Designing a minibinder against a Synechococcus hydroxylase

The target is the PKHD-type hydroxylase Syncc9605_1577 from Synechococcus sp.

Target sequence: MEFLTHSLLPLHEVCALQQRLSAPNLPWRDGRLTAGDQAALVKKNYQLDPNAELSLAISNCISTALTSDPLVKSFSLVRKVHSLLVSRSSAGESYGWHVDNPFSRNGRRDLSFTCFLSDEDSYEGGSLMIQTGGEDTKEFRLPPGQVVLYPSSTLHCVTPVLSGDRYVCVGWIESYVKAADDRSMLFNIDAGARGLLARHGRSDELDLIFQSYTNAVRRLSS

Starting binder: SRREELFDEIQELYEELLEEVDDEQELYQVRYYYGYAQEAYYQGEDDEETEDQLQMVVDYFRDVLERLRRR

Predicted complex (target, then binder):
């Protein structure tokens, strides 16, 4: 599994955040302030001041959800969530193809995530595009409160917003398991085993699978 | 008991979700959470941590149903 999409925030929480994001006089700053040299050449959007009260509230909400959700924990093997930013893209704004820097002073960037905060029908364009292992790209334009997680080594962009305002929260995960291929293997084992458990109940065979999974996680963690 | 009440509700919600979810990716996630709840209920301790795990699944299943019914 190269990426995960998931319903992260309940509807009532995201509706409350949307109302706060519509407030006037929020401290929006140039999005290029947080881009590396190559990414800054292709980044055209705004970000909420990370020290603003609303930024801290959104960051805490999303970090707590990411670190407590068992599916997200299985996919990411999250050690910590860091460097969260609330981003706004309006008509004519975009973010060209790039790969994120491998680390920051806050930690390694093993996975990237984008949590969507705008209603789908409140803007046009503004799709997150990621390059998959094939020749194809995958497009993400998720409902509010939904998140996509993908390896930070992935080439990605945000297509131009044609109308309206695209609000997202982006950030990074430092994982206990550095290699994306190892995380993908471990996730497939865990998700497959839990699916079999749901369908068939506990068995000696599943016990061996879960024991092996636990020790594989132990072996591959750093 | 509280744990039994939570698991009974999870089973009811799970059966409703199996009837209403037609997206394969949503379905595998619903099954993942049901497997997680089975592990917590049958193998977990009879304690507050297990109740919190089961409550989280109830809340998730309710939210998924709410979103489906708004579509």
């Amino acid at each position: 599994m190269e990426f995960l999409t998931h319903s992260l925030l309940p509807l009532h929480e995201v509706c409350a955040l949307q109302q706060r994001l519509s407030a006037p006089n929020l401290p929006w700053r140039d999005g290029r302030l947080t881009a590396g040299d190559q990414a800054a050449l292709v980044k055209k959007n705004y970000q909420l001041d990370p020290n603003a009260e609303l930024s801290l509230a959104i960051s805490n909400c999303i970090s707590t959800a990411l670190t407590s959700d068992p599916l997200v924990k299985s996919f990411s093997l999250v050690r910590k969530v860091h460097s969260l930013l609330v981003s706004r893209s309006s008509a004519g704004e975009s973010y060209g193809w790039h790969v994120d820097n491998p680390f920051s002073r806050n930690g390694r960037r093993d996975l990237s995530f984008t949590c969507f905060l705008s209603d789908e029908d409140s803007y046009e364009g503004g799709s997150l595009m990621i390059q998959t292992g094939g020749e194809d790209t995958k497009e993400f334009r998720l409902p509010p409160g939904q998140v996509v997680l993908y390896p930070s080594s992935t080439l990605h962009c945000v297509t131009p917003v044609l109308s309206g305002d695209r609000y997202v929260c982006v950030g990074w995960i430092e994982s206990y398991v550095k290699a994306a291929d190892d995380r993908s293997m471990l996730f497939n084992i865990d998700a497959g085993a839990r699916g079999l458990l749901a369908r068939h109940g506990r068995s000696d065979e599943l016990d061996l699978i879960f024991q092996s999974y636990t020790n594989a996680v132990r072996r591959l963690s750093s | 008991s509280r744990r039994e009440e939570l698991f009974d509700e999870i089973q009811e919600l799970y059966e409703e979700l199996l009837e209403e979810v037609d997206d394969e990716q949503e379905l595998y996630q619903v099954r993942y959470y049901y497997g997680y709840a089975q592990e917590a209920y049958y193998q977990g301790e009879d304690d507050e941590e297990t109740e919190d795990q089961l409550q989280m699944v109830v809340d998730y299943f309710r939210d998924v149903l709410e979103r489906l019914r708004r579509r």

Every structure and every effect of a mutation described here is computed, not measured.

Round 1. With the starting binder as the baseline, what verdict would you give I10V+Q29H+Y32F+Q43Y?

Prediction: Unfavourable; modelled binding goes down, so the baseline stays. Binder H29 loses the glutamine's hydrogen bonds to target T5 and H6, and F32, lacking a hydroxyl, loses those to target P70, D190 and R194. These losses probably outweigh Y43's new bond to target R202. Binder position 10 makes no lasting contact.

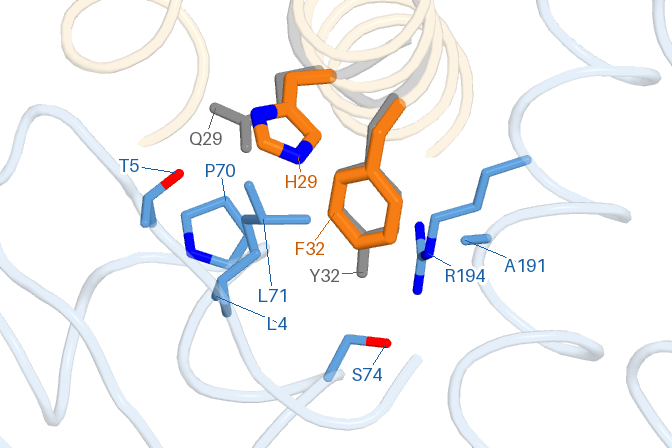
Y32F and Q29H, with old side chains gray, new ones orange and target residues, including T5, P70 and R194, blue. These views use one predicted model apiece and draw its polar contacts as dashes; the discussion ignores those that don't recur across predictions.

Round 2. True or false: Q29W+Q38F+Y60S+D63T is predicted to bind less tightly than the baseline.

Prediction: True, by a wide margin. Binder W29 gives up the hydrogen bonds to target T5 and H6, S60 no longer reaches target H6, and T63 loses the bond to target L11's backbone. F38 adds contact with target G201, apparently too little to compensate.

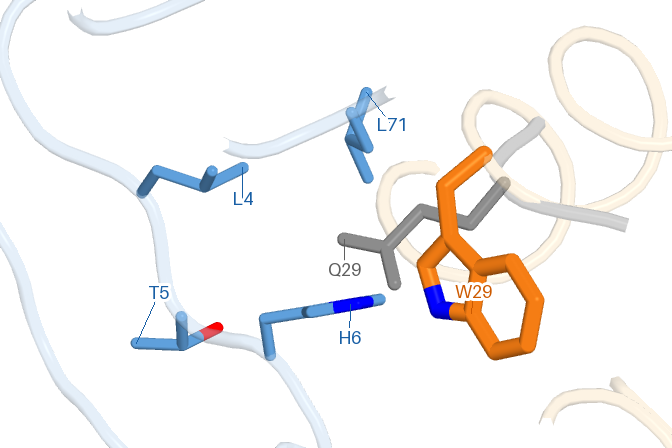
Q29W beside target L4, T5, H6 and L71.

Round 3. How does R31L+M56Y compare with the baseline in predicted affinity?

Prediction: It outperforms the baseline and replaces it. Binder L31 removes a positive charge near target R199 and rests against A198 and R199. Binder Y56 keeps contact with target P70 and adds a hydrogen bond to D69. Less repulsion, the extra bond or both could explain the gain.

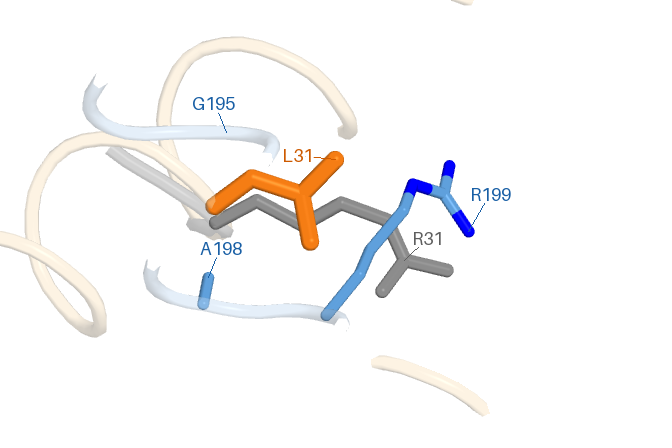
R31L beside target G195, A198 and R199.

Round 4. Where does Q43F land relative to the baseline?

Prediction: On par, so it is not kept. The ring lies against target R202, which the glutamine only grazed, but binder Q38 loses contact with target L197. The changes may cancel.

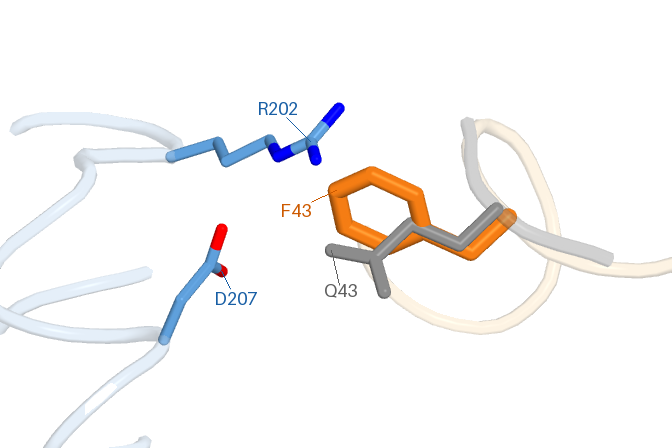
Q43F beside target R202 and D207.

Round 5. What is your verdict on Y36L+E39W+Y56K+R70Y?

Prediction: Unfavourable; expected binding falls. Binder W39 trades a salt bridge with target R194 for nonpolar contact with L197 and F210. K56 loses the hydrogen bond to target D69, and Y70 leaves target L11, while L36 still meets target P70. No single mutation can be blamed.

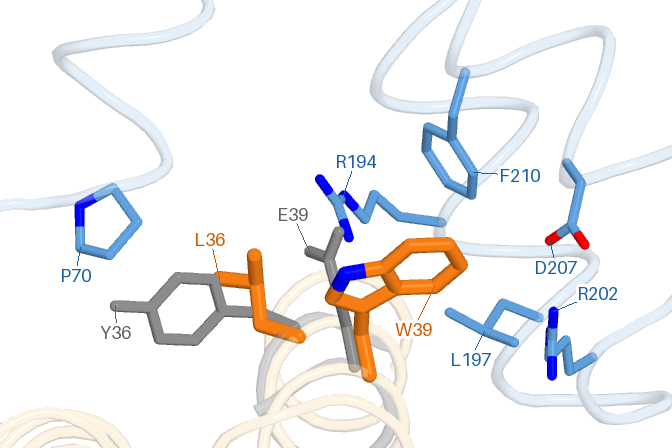
E39W and Y36L near target P70, R194, L197 and F210.

Round 6. True or false: G35A+Q38L+A40V+D63S has weaker computed binding than the baseline.

Prediction: True. Binder A35 sits closer against target R194 and L197, but L38 loses the hydrogen bond to target A198's backbone, and S63 lets go of target P10 and L11. Binder V40 stays out of the interface. The lost polar contacts are a plausible cause.

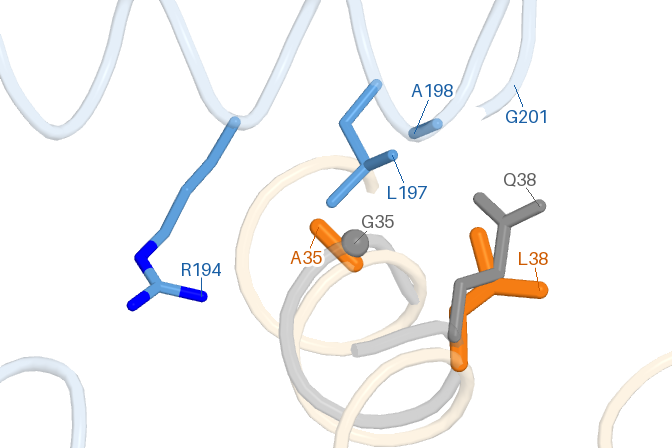
G35A and Q38L near target R194, L197 and A198.

Round 7. How does the expected affinity of Q38K compare with the baseline's?

Prediction: It comes out ahead and becomes the baseline. The lysine hydrogen-bonds to the backbones of both target L197 and A198, where glutamine bonded only to A198. Its long chain and terminal amine likely suit the carbonyl oxygens near the end of this target helix.

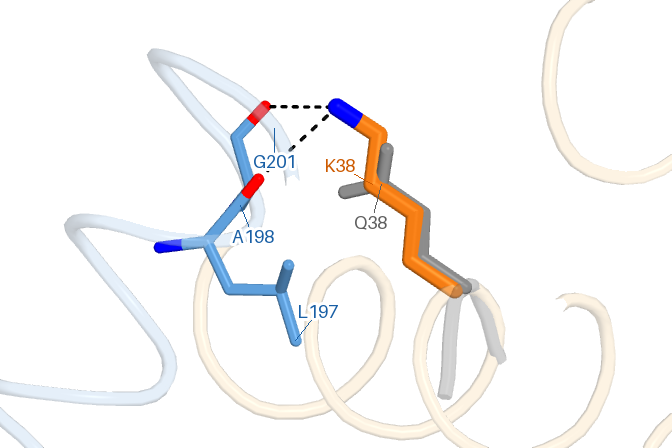
Q38K beside target L197, A198 and G201.

Round 8. Where would you place Y34V+D63S against the baseline?

Prediction: Far below it. In the baseline, binder Y34 leans on target A198 and D63 holds target P10 and L11. The variant cannot be placed reliably on the target, so there are no new contacts to explain the drop.

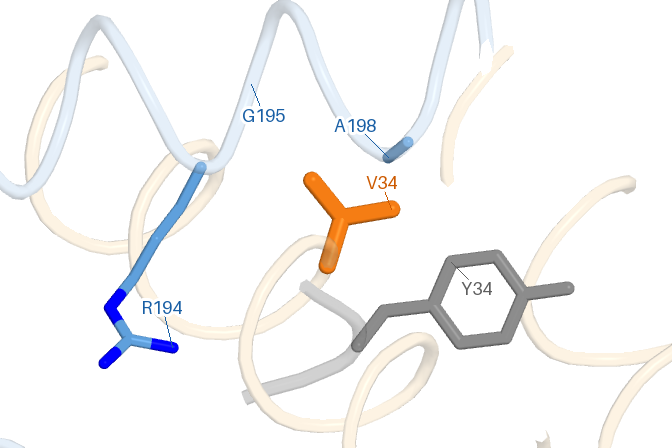
Y34V with target R194, G195 and A198.

Round 9. What verdict does Y33M deserve?

Prediction: Neutral; modelled binding is flat and the baseline stands. Methionine gives up the tyrosine's hydrogen bonds to target H6 and D69 and keeps only the contact with P70. This suggests those bonds add little overall, perhaps because water can satisfy the same groups.

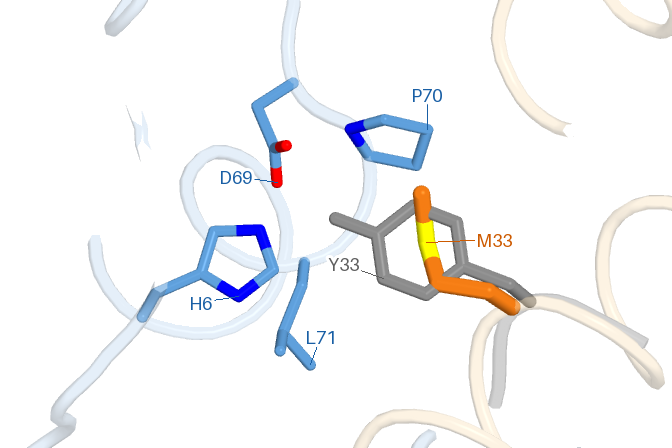
Y33M beside target H6, D69, P70 and L71.

Round 10. True or false: Q29N+Y33M+Y34M+Q43F is expected to bind less tightly than the baseline.

Prediction: False; it is modelled to bind more tightly, and all four mutations carry forward. Binder N29 keeps the bond to target T5's backbone, while M33, M34 and F43 meet target P70, A198 and R202 respectively. Unmutated binder Q25 gains a bond to target F3's backbone. Y33M and Q43F were each neutral alone, so the gain may come from the other two or from the combination.

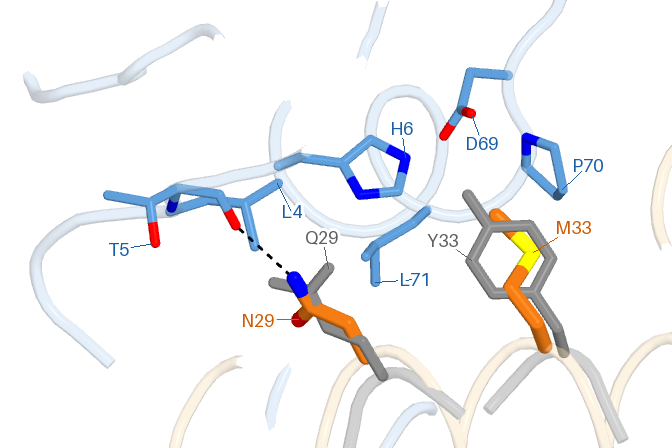
Y33M and Q29N near target T5, H6, P70 and L71.

Round 11. How does Q25H measure up to the baseline in computed affinity?

Prediction: It matches closely and is not adopted. Histidine touches target F3 but loses the glutamine's hydrogen bonds to F3 and T5, so those bonds appear replaceable.

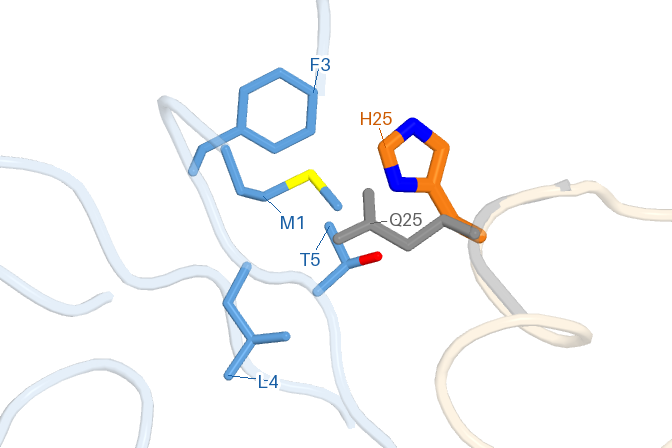
Q25H beside target M1, F3, L4 and T5.

Round 12. Where does Q25M stand relative to the baseline?

Prediction: Level with it, so Q25 stays. Methionine lies along target F3, L4 and T5 without hydrogen bonds. As with histidine, surface contact may substitute for polar bonding here.

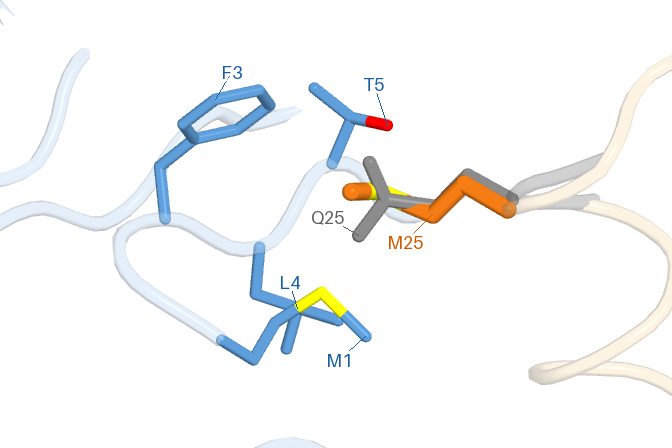
Q25M beside target M1, F3, L4 and T5.

Round 13. How would you judge Q25N+L31Y+Y60Q+E66D?

Prediction: Strongly unfavourable; predicted binding drops sharply. The binder's shorter N25 only brushes target F3 and T5, and D66 loses target L11. Q60 swaps ring contact with target H6 for a bond to S7's backbone, while Y31 still meets target R199. Since binder position 25 tolerated losing its bonds before, the other mutations may matter more.

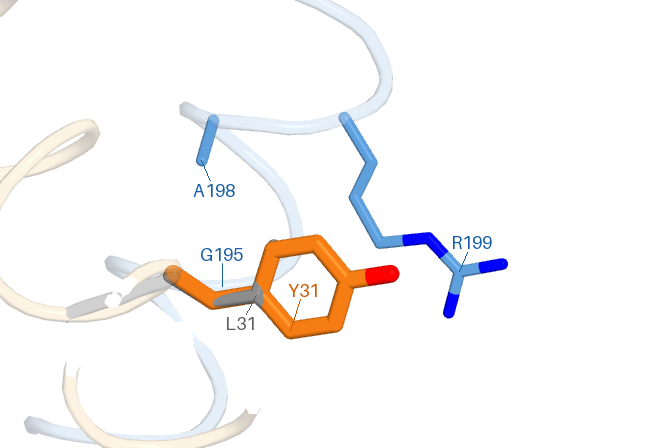
L31Y beside target G195, A198 and R199.

Round 14. True or false: E39G+Y42D is modelled to bind less tightly than the baseline.

Prediction: False; computed binding is roughly equal, and the baseline is retained. Binder G39 loses the salt bridge to target R194, binder K38 loses its backbone bonds, and D42 only skims target R202. The contacts do not explain why this costs so little.

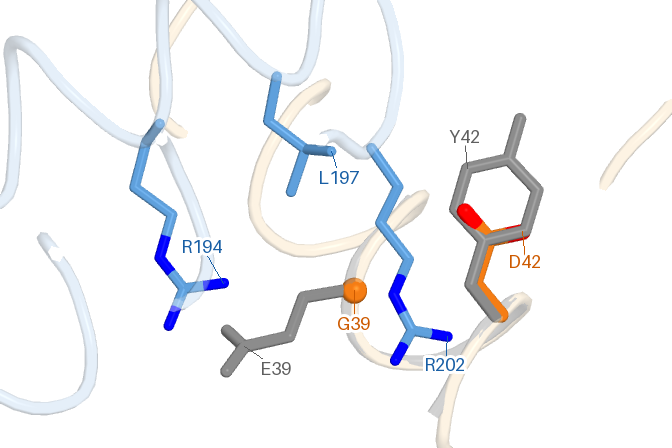
E39G and Y42D near target R194, L197 and R202.

The best design carries Q29N+L31+Y33M's neighbours from rounds 3, 7 and 10, in full Q29N+R31L+Y33M+Y34M+Q38K+Q43F+M56Y, and is predicted to bind far better than the start.

Final binder: SRREELFDEIQELYEELLEEVDDEQELYNVLYMMGYAKEAYYFGEDDEETEDQLQYVVDYFRDVLERLRRR

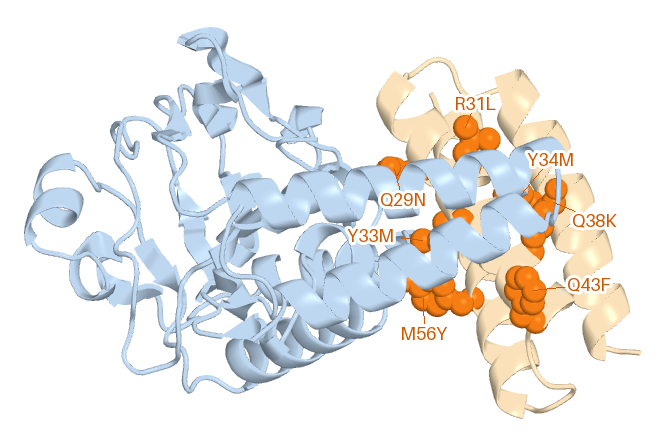
The final complex, with the target pale blue, the binder pale orange and side chains that differ from the start as orange spheres.

The predictions favour a binder whose second helix spans target T5, P70 and the helix around R194. At its centre, binder Y32 offers both a ring and a hydrogen-bonding hydroxyl. Lysine at binder position 38, bonding to the target backbone, is the one improvement shown in isolation. Evidence from grouped mutations supports a small amide at 29, leucine at 31 rather than a positive charge facing target R199, methionine at 34, and tyrosine at 56 to reach target D69.

On the third helix, the predictions favour keeping binder Y60 against target H6, and D63, E66, R67 and R70 around target L11. Every variant that changed Y60 or D63 fared worse, though neither was changed alone. With the same caution, avoid rings at binder position 29 and valine at 34. Binder positions 25, 33, 39, 42 and 43 look more forgiving, a reminder that a visible hydrogen bond or salt bridge need not add predicted affinity.